# Fitting an antibody to a DUF1033 protein

The surface this antibody covers on the DUF1033 family protein of Abyssicoccus albus spans strands, helices and loops, mixing hydrophobic side chains with charged and polar ones. All structures and binding changes here are computed, not measured.

Target: MGYQICIIKSDFEGWFLFDDWKDYIIHSTEVISDMDRFIDIYQSLYTQYSKCRNQIKIGEYDILSMSNPKEVTYCESCEEDLQIYYSFIILKDNDVCNSPVNLSGII

Starting antibody Fv: VH: EVQLVESGGGLVQPGGSLRLSCAASGYTYKNVFDHWVRQAPGKGLEWVGYNNAFIRDENYNEKFKGRFTISSDKSKNTAYLQMNSLRAEDTAVYYCSRRGGLLGMEYWGQGTLVTVSS VL: DIQMTQSPSSLSASVGDRVTITCRASQAVFEFLAWYQQKPGKAPKLLIYSASNLQTGVPSRFSGSGSGTDFTLTISSLQPEDFATYYCQEYFIETFTFGQGTKVEIK

The two are predicted to dock like this:
């Protein structure tokens, strides 16, 4: 009965939810049952990760994705730089779900 | 039965360089955070930094940026700490540690001593 | 940067005593807090993760509590093998700051 916030670092926006997306988790909360606490944690994580990432979008499942144009990773097979994204993905019972709270007031 | 074994410690002169190795066994996760932590004689633990080669993520204690670099070789399941421009205050036991998943630093090596002295 | 302050710096106690060690973070770290035990000449050992979760193989006399900025490690009945130095450590975002340590000596 609660939610987790997962943060991934990847060369794709988190809402694509590729089959291996969980391999890119760099941070995850325990289960959060108190929605005021959920808001506090989400907002604190957002504040920290958005310091250096000014390209911010929300997509499917209320997944937040942040990027900085200067943060790229070289893809040898593509012979080009790929954009790095940090995405916040919300889980309920280990399944991706929409945010239990309105994110527009905390971002 | 995860094991981490550090090697490469020893005596080095100020201004010198040294590379420490951390060989891992019994551990098969691809998303692995390889940490280094040091402890000067009689002092507390000091986090140096981490590298995660799978997601290409790294960060360092600000104190060591520019002098210390952490890397890994996935084919050898080995992490490295490259230390440059060494100073006497870098004398410490250096531990490698792995954070698998999100549970804190679960696995630790035995430590390797680095002594920086003329 | 997050600073972690432990109290006390050292203490002496008898076998069977209840021992309490505190850790304060300079900003909220929520549940992203670990406790480690280190005996002389040995590597640190993870005791508690996520502020209150007991690591596998750690005796049940160890417990952790707290959230946000104020955390406590409790040893309910001190044993001779608990003579060690204890460290808290935050892992809120991408730094992993240790407290200065608390040395527990047996009288």
């Amino acid at each position: 009965m609660g939610y987790q916030i997962c943060i991934i670092k990847s060369d794709f926006e988190g809402w694509f939810l590729f089959d291996d997306w969980k391999d890119y988790i760099i941070h995850s909360t325990e289960v959060i049952s108190d929605m005021d606490r959920f808001i506090d944690i989400y907002q604190s994580l957002y504040t920290q990760y958005s310091k250096c990432r000014n390209q911010i979008k929300i997509g499917e499942y209320d997944i937040l994705s942040m990027s900085n144009p200067k943060e790229v990773t070289y893809c040898e097979s593509c012979e080009e730089d790929l954009q790095i994204y940090y995405s916040f993905i919300i889980l309920k019972d280990n399944d991706v779900c929409n945010s239990p709270v309105n994110l527009s007031g905390i971002i | 039965e995860v094991q981490l074994v550090e090697s490469g410690g020893g005596l080095v002169q100020p201004g010198g360089s040294l590379r420490l190795s951390c060989a891992a066994s019994g551990y098969t996760y691809k998303n692995v955070f390889d940490h280094w932590v040091r402890q000067a004689p009689g002092k507390g633990l000091e986090w140096v930094g981490y590298n995660n080669a799978f997601i290409r993520d790294e960060n360092y204690n600000e104190k060591f940026k520019g002098r210390f670099t952490i890397s890994s070789d996935k084919s050898k399941n080995t992490a490295y700490l490259q230390m440059n421009s060494l100073r006497a205050e870098d004398t410490a036991v250096y531990y490698c540690s792995r954070r698998g998943g999100l549970l804190g630093m679960e696995y630790w090596g035995q430590g390797t001593l680095v002594t920086v002295s003329s | 940067d997050i600073q972690m302050t432990q109290s006390p710096s050292s203490l002496s106690a008898s076998v069977g005593d209840r021992v309490t060690i505190t850790c304060r973070a300079s900003q909220a770290v929520f549940e992203f807090l670990a406790w480690y035990q280190q005996k002389p000449g040995k590597a640190p050992k993870l005791l508690i993760y996520s502020a209150s979760n007991l690591q596998t193989g750690v005796p049940s006399r160890f417990s952790g509590s707290g959230s946000g900025t104020d955390f406590t490690l409790t040893i309910s009945s001190l044993q001779p093998e608990d003579f060690a130095t204890y460290y808290c450590q935050e892992y809120f975002i991408e730094t992993f700051t240790f407290g200065q340590g608390t040395k527990v000596e047996i009288k």

HC and LC mark the antibody's heavy and light chains, each numbered sequentially; residues without a chain label are the target's. Each round alters the best design so far, the parent.

## Round 1: LC F30Y, S50R and I93F

LC Phe30 rests on Asp40, Ile41 and Ser44, LC Ser50 hydrogen-bonds to Glu30, and LC Ile93 meets Gln48 and Tyr49. With these replacements, is binding up, down or flat?

Prediction: Far down. No reliable pose emerges, so contacts cannot explain why, though the larger side chains may crowd the interface. The starting design stays.

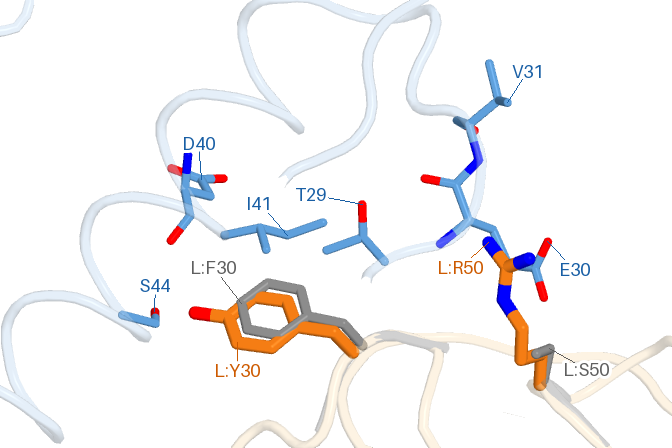
LC F30Y and S50R overlaid on the parent's pose near Glu30, Asp40 and Ser44, with old side chains gray, new ones orange and target residues blue. Only one of the repeated predictions is pictured each time, with dashes for its possible hydrogen bonds; a bond that most other predictions lack is treated as absent in the text.

## Round 2: HC D57L; LC E31S

HC Asp57 forms a salt bridge with Lys9, while LC Glu31 pairs with Arg37 and hydrogen-bonds to Glu30's backbone. Does replacing them help or hurt?

Prediction: It hurts badly, and neither replacement is kept. HC Leu57 lies against Lys9 and Ile84, and LC Ser31 only grazes Glu30. Losing the charge pairs probably outweighs gains elsewhere, including a salt bridge from HC Arg56 to Asp11.

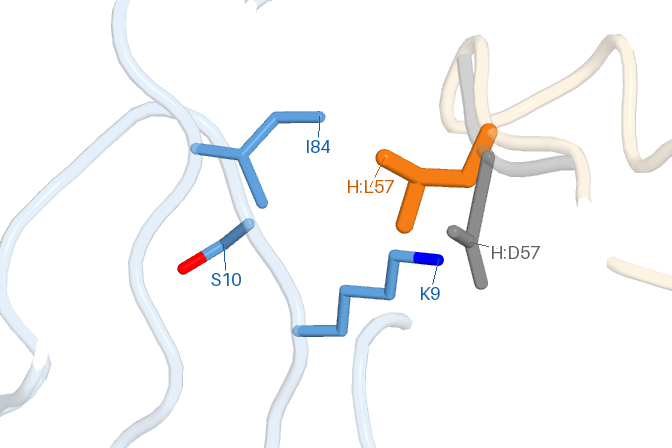
HC D57L near Lys9 and Ile84, with the parent overlaid on the variant's pose.

## Round 3: HC I55V and L102S; LC I93V

HC Ile55 touches Tyr24 and Ile26, HC Leu102 covers His27 and Ser28, and LC Ile93 meets Gln48 and Tyr49. What happens to binding when they shrink?

Prediction: It improves, making this the parent. The valines keep the same partners, while HC Ser102 hydrogen-bonds to Ser28. A hydroxyl may suit that polar strand residue better than leucine does, but its contribution is not isolated.

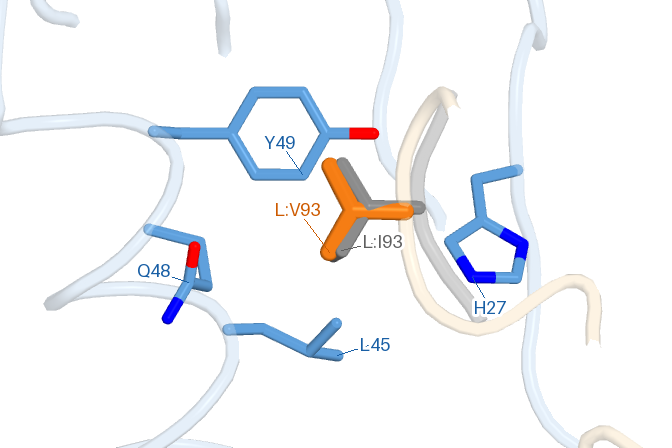
LC I93V beside Gln48 and Tyr49.

## Round 4: HC V55I, R99Q and S102L; LC V93I

This reverses the previous replacements, including the serine bonded to Ser28, and changes HC Arg99, which brushes Ile26. What is the net effect on binding?

Prediction: A large loss, so the parent stays. HC Leu102 covers His27 and Ser28 without the hydrogen bond, HC Ile55 makes only glancing contact, and HC Gln99 has no stable partner. LC Ile93 adds a backbone bond to His27. Undoing the earlier gain plausibly explains some of the loss.

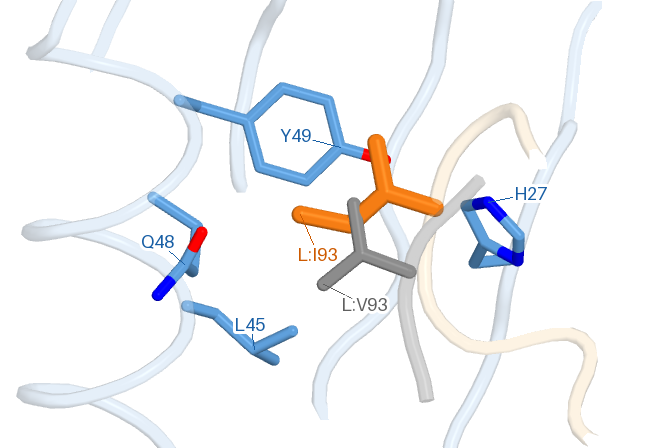
LC V93I near His27, Gln48 and Tyr49.

## Round 5: LC F32V and F92I

LC Phe32 lies on His27 and Thr29. LC Phe92 covers Ser44, Leu45 and Gln48, its backbone bonding to His27. How do aliphatic replacements alter the interaction?

Prediction: It is greatly diminished, and the variant is dropped. With no dependable pose, one can only infer that the rings fill space between strand and helix that smaller, branched side chains cannot.

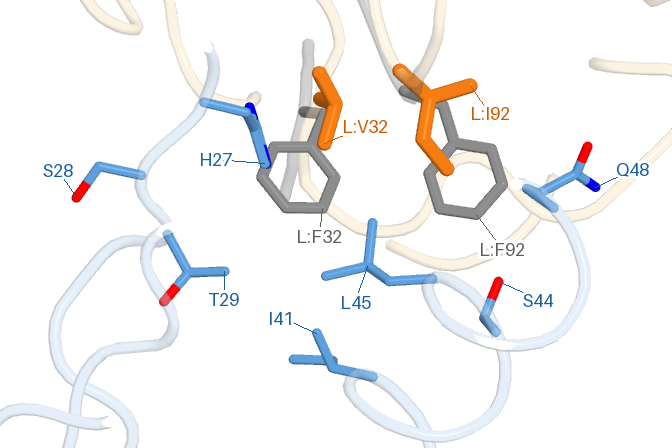
LC F32V and F92I near His27, Thr29 and Leu45.

## Round 6: HC D57F; LC F30Y and N53K

HC Asp57 pairs with Lys9, LC Phe30 sits on the helix around Ile41, and LC Asn53 hydrogen-bonds to Glu30. Do the replacements bring stronger binding than the parent's?

Prediction: No, binding weakens, and the parent stands. LC Tyr30 adds hydrogen bonds to Asp40 and Ser44, and LC Lys53 forms a salt bridge with Glu30. HC Phe57 touches Lys9 but cannot balance its charge, a likely cost.

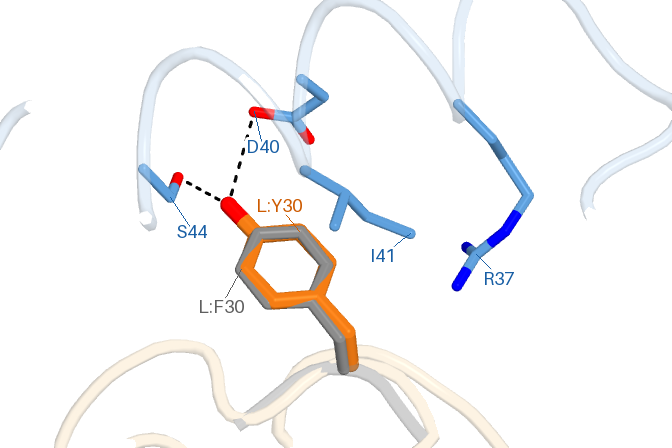
LC F30Y beside Asp40, Ile41 and Ser44.

## Round 7: HC R56I and S102G; LC F32I

HC Arg56 hydrogen-bonds to Thr73 and, through its backbone, Lys9. HC Ser102 bonds to Ser28, and LC Phe32 covers His27 and Thr29. Does binding go up, go down or stay flat?

Prediction: Sharply down, so nothing carries forward. HC Ile56 keeps only the backbone bond, HC Gly102 loses steady contact, and LC Ile32 reaches only His27. Each shorter side chain gives something up, so all may contribute.

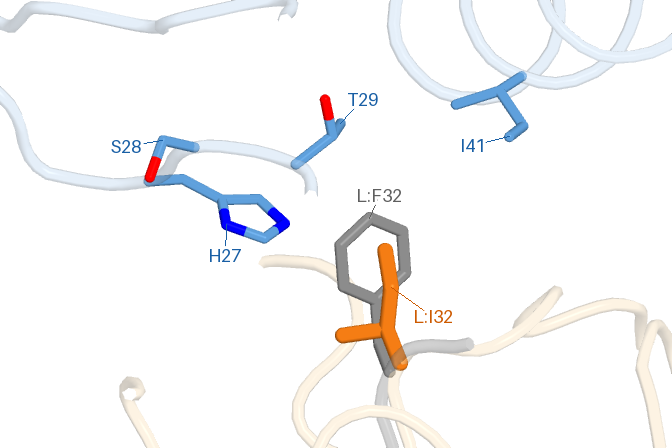
LC F32I near His27 and Thr29.

## Round 8: LC F30Y and N53K

LC Phe30 contacts Asp40, Ile41 and Ser44, and LC Asn53 bonds to Glu30. Does replacing just these hurt or help?

Prediction: Neither; binding is about the same, and the parent is retained. LC Tyr30 again bonds to Asp40 and Ser44, while LC Lys53 merely touches Glu30. New hydrogen bonds may only repay the cost of displacing water. Round 6 differs solely by HC D57F, which implicates that replacement in its loss.

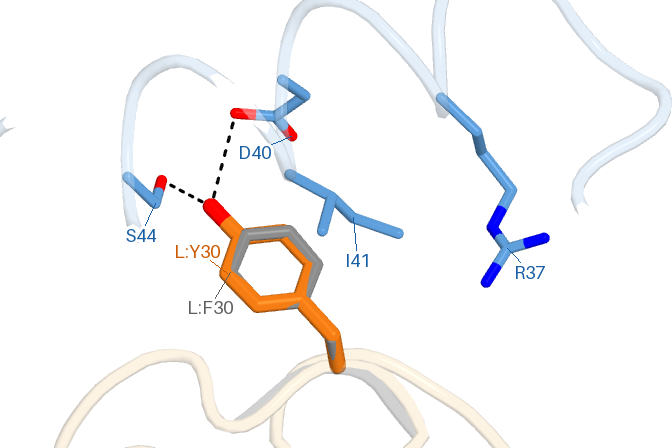
LC F30Y with Arg37, Asp40, Ile41 and Ser44.

## Round 9: HC R99Q and G100I; LC Y91R and F92Y

In CDR-H3, HC Arg99 skims Ile26 and HC Gly100 has no lasting contact. In CDR-L3, LC Tyr91 grazes His27 and LC Phe92 covers Ser44, Leu45 and Gln48. How does binding respond?

Prediction: It improves, and this becomes the parent. LC Tyr92 hydrogen-bonds to Ser44 while keeping Gln48 and its backbone bond to His27. LC Arg91 still only grazes His27, and neither HC replacement engages steadily. The added hydroxyl is a plausible cause, although indirect effects of the others remain possible.

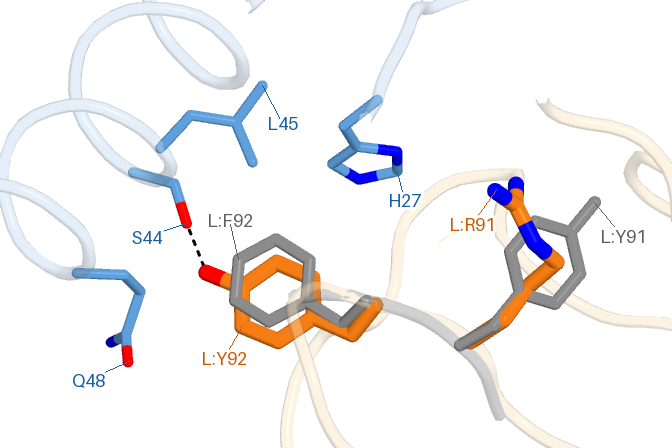
LC Y91R and F92Y near His27, Ser44 and Gln48.

## Round 10: HC K30E; LC F32Y, S50F and R91K

HC Lys30 pairs with Asp23, and LC Phe32 touches His27, Thr29 and Leu45. LC Ser50 bonds to Glu30, and LC Arg91 brushes His27. What is the net result for binding?

Prediction: A heavy loss, leaving the parent in place. The variant cannot be placed with confidence. Repulsion between HC Glu30 and Asp23, or crowding by LC Phe50, could contribute.

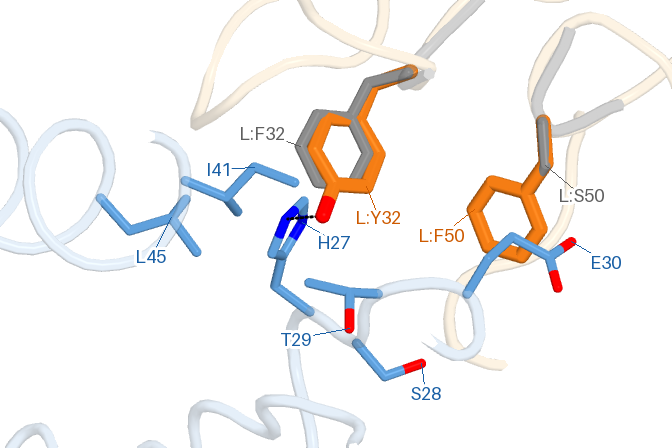
LC F32Y and S50F near His27, Thr29 and Glu30.

## Round 11: HC F54L; LC R91Y

HC Phe54 lies across Asp23 and Tyr24, while LC Arg91 scarcely reaches His27. How do these replacements change the interaction?

Prediction: It is much diminished, and both are discarded. HC Leu54 keeps Asp23 but loses Tyr24, and LC Tyr91 remains marginal. Lost aromatic packing is a likely reason, though removing the arginine may also matter.

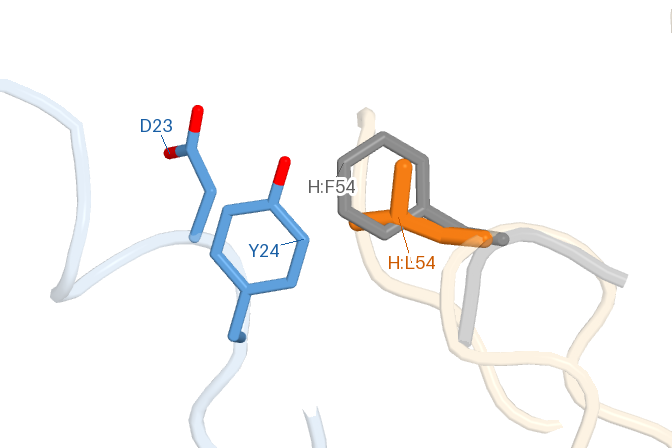
HC F54L beside Asp23 and Tyr24.

## Round 12: HC K30R and D57L; LC S50P and Y92N

HC Lys30 pairs with Asp23, and HC Asp57 with Lys9. LC Ser50 bonds to Glu30, and LC Tyr92 to His27 and Ser44. Does stronger binding result?

Prediction: No, it weakens greatly, and the parent remains. HC Arg30 preserves its salt bridge, but HC Leu57 cannot. LC Pro50 touches Glu30 without bonding, and LC Asn92 bonds to Gln48 instead of its former partners. These polar losses probably add up.

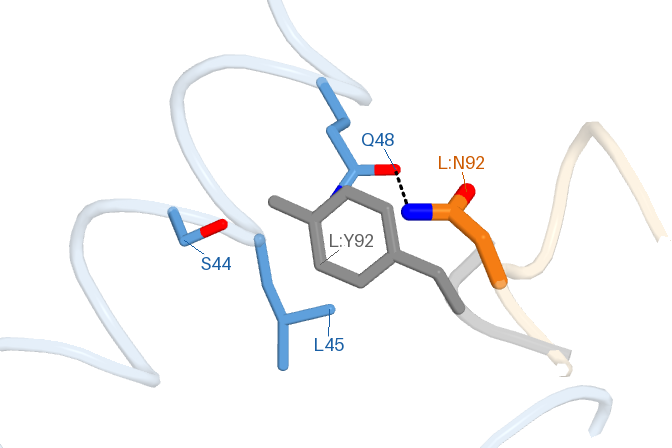
LC Y92N near Ser44, Leu45 and Gln48.

## Round 13: HC D57W; LC S50M

HC Asp57 and LC Ser50 offer polar partners to Lys9 and Glu30, respectively. With bulkier replacements, is binding up, down or flat?

Prediction: Steeply down, so neither is kept. HC Trp57 leans on Lys9, and LC Met50 on Thr29 and Glu30, without the salt bridge or hydrogen bond. Bulk seems a poor substitute for complementing these charges.

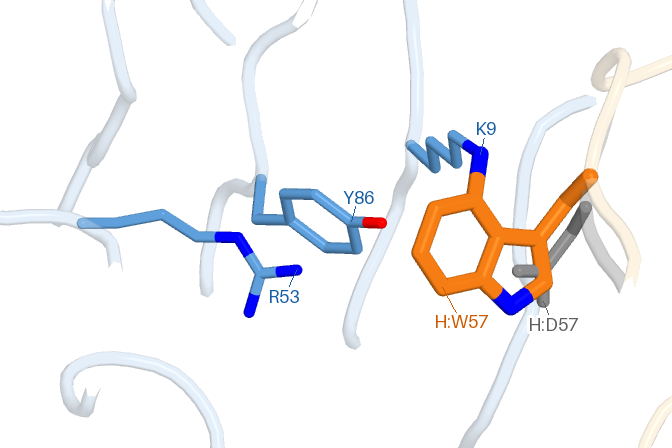
HC D57W among Lys9, Arg53 and Tyr86.

## Round 14: HC F54L; LC F30L and V93G

HC Phe54 covers Asp23 and Tyr24. Along the helix, LC Phe30 meets Asp40, Ile41 and Ser44, and LC Val93 meets Gln48 and Tyr49. Does trimming them help or hurt?

Prediction: It hurts severely, and the parent holds. HC Leu54 again loses Tyr24, LC Leu30 shifts to Ser44 and Leu45, and LC Gly93 offers only a backbone bond to Gln48. LC Tyr92 also loses its hydrogen bonds, suggesting that neighboring packing helps position it.

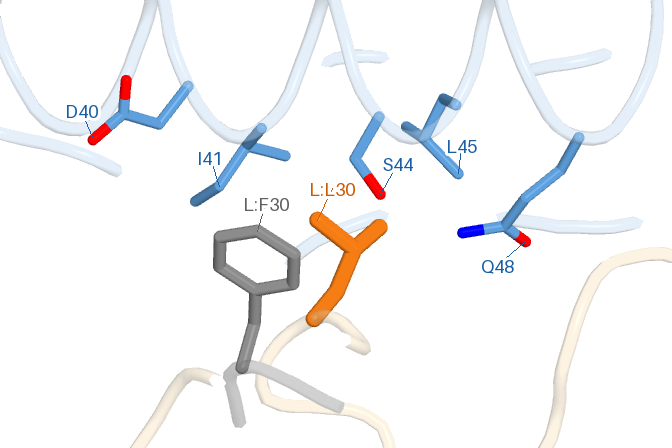
LC F30L near Ile41, Ser44 and Leu45.

## Round 15: HC G101S and G104Y

Neither of these CDR-H3 glycines touches the target consistently. What becomes of binding if they acquire side chains?

Prediction: It improves, and both are adopted. HC Ser101 hydrogen-bonds to Ile25's backbone, HC Tyr104 has no steady target partner, and LC Arg91 settles against His27. The new bond or a less flexible loop could explain the gain; the replacements are not tested separately.

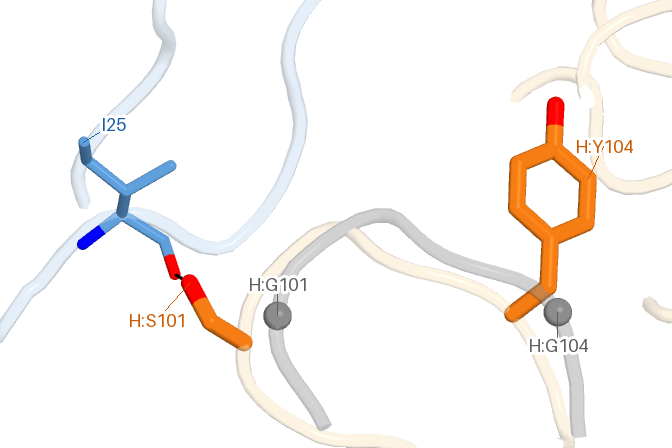
HC G101S and G104Y with Ile25.

## Round 16: HC V55T and S102K; LC E31N and F32Y

HC Val55 touches Lys9 and Ile26, and HC Ser102 bonds to Ser28. LC Glu31 pairs with Arg37, and LC Phe32 nestles among His27, Thr29, Ile41 and Leu45. What is the overall effect on binding?

Prediction: A large net loss, so the parent stays. No trustworthy pose shows why, but removing a charge pair and crowding the strand are reasonable suspects.

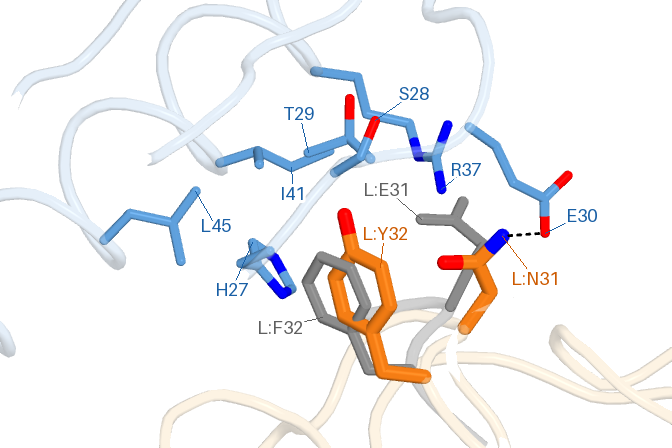
LC E31N and F32Y near His27, Arg37 and Ile41.

## The resulting design

The best design comes from round 15 and is predicted to bind far better than the start. It carries HC I55V, R99Q, G100I, G101S, L102S and G104Y, with LC Y91R, F92Y and I93V.

Final sequence: VH: EVQLVESGGGLVQPGGSLRLSCAASGYTYKNVFDHWVRQAPGKGLEWVGYNNAFVRDENYNEKFKGRFTISSDKSKNTAYLQMNSLRAEDTAVYYCSRQISSLYMEYWGQGTLVTVSS VL: DIQMTQSPSSLSASVGDRVTITCRASQAVFEFLAWYQQKPGKAPKLLIYSASNLQTGVPSRFSGSGSGTDFTLTISSLQPEDFATYYCQERYVETFTFGQGTKVEIK

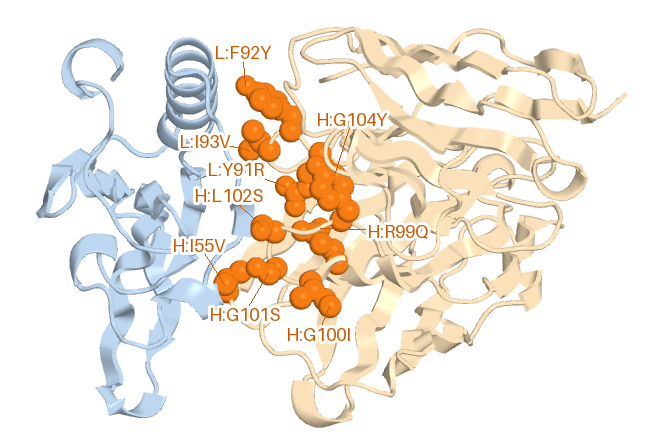
The final complex, with the target pale blue, the antibody pale orange and changed side chains as orange spheres.

## What this target wants

The predictions favor complementary charges: HC Asp57 for Lys9, the best-isolated case, along with LC Glu31 for Arg37 and HC Lys30 for Asp23. They favor aromatic packing from HC Phe54 on Tyr24, LC Phe32 between strand and helix, and LC Phe30 and LC Tyr92 along the helix. Valine suffices at HC 55 and LC 93, while serines at HC 101, HC 102 and LC 50 supply compact hydrogen-bond partners for Ile25's backbone, Ser28 and Glu30.

They disfavor swapping those rings for smaller side chains, or the polar partners of Lys9 and Glu30 for hydrophobic ones. Because replacements come in groups, these patterns are firmer than most single-residue assignments.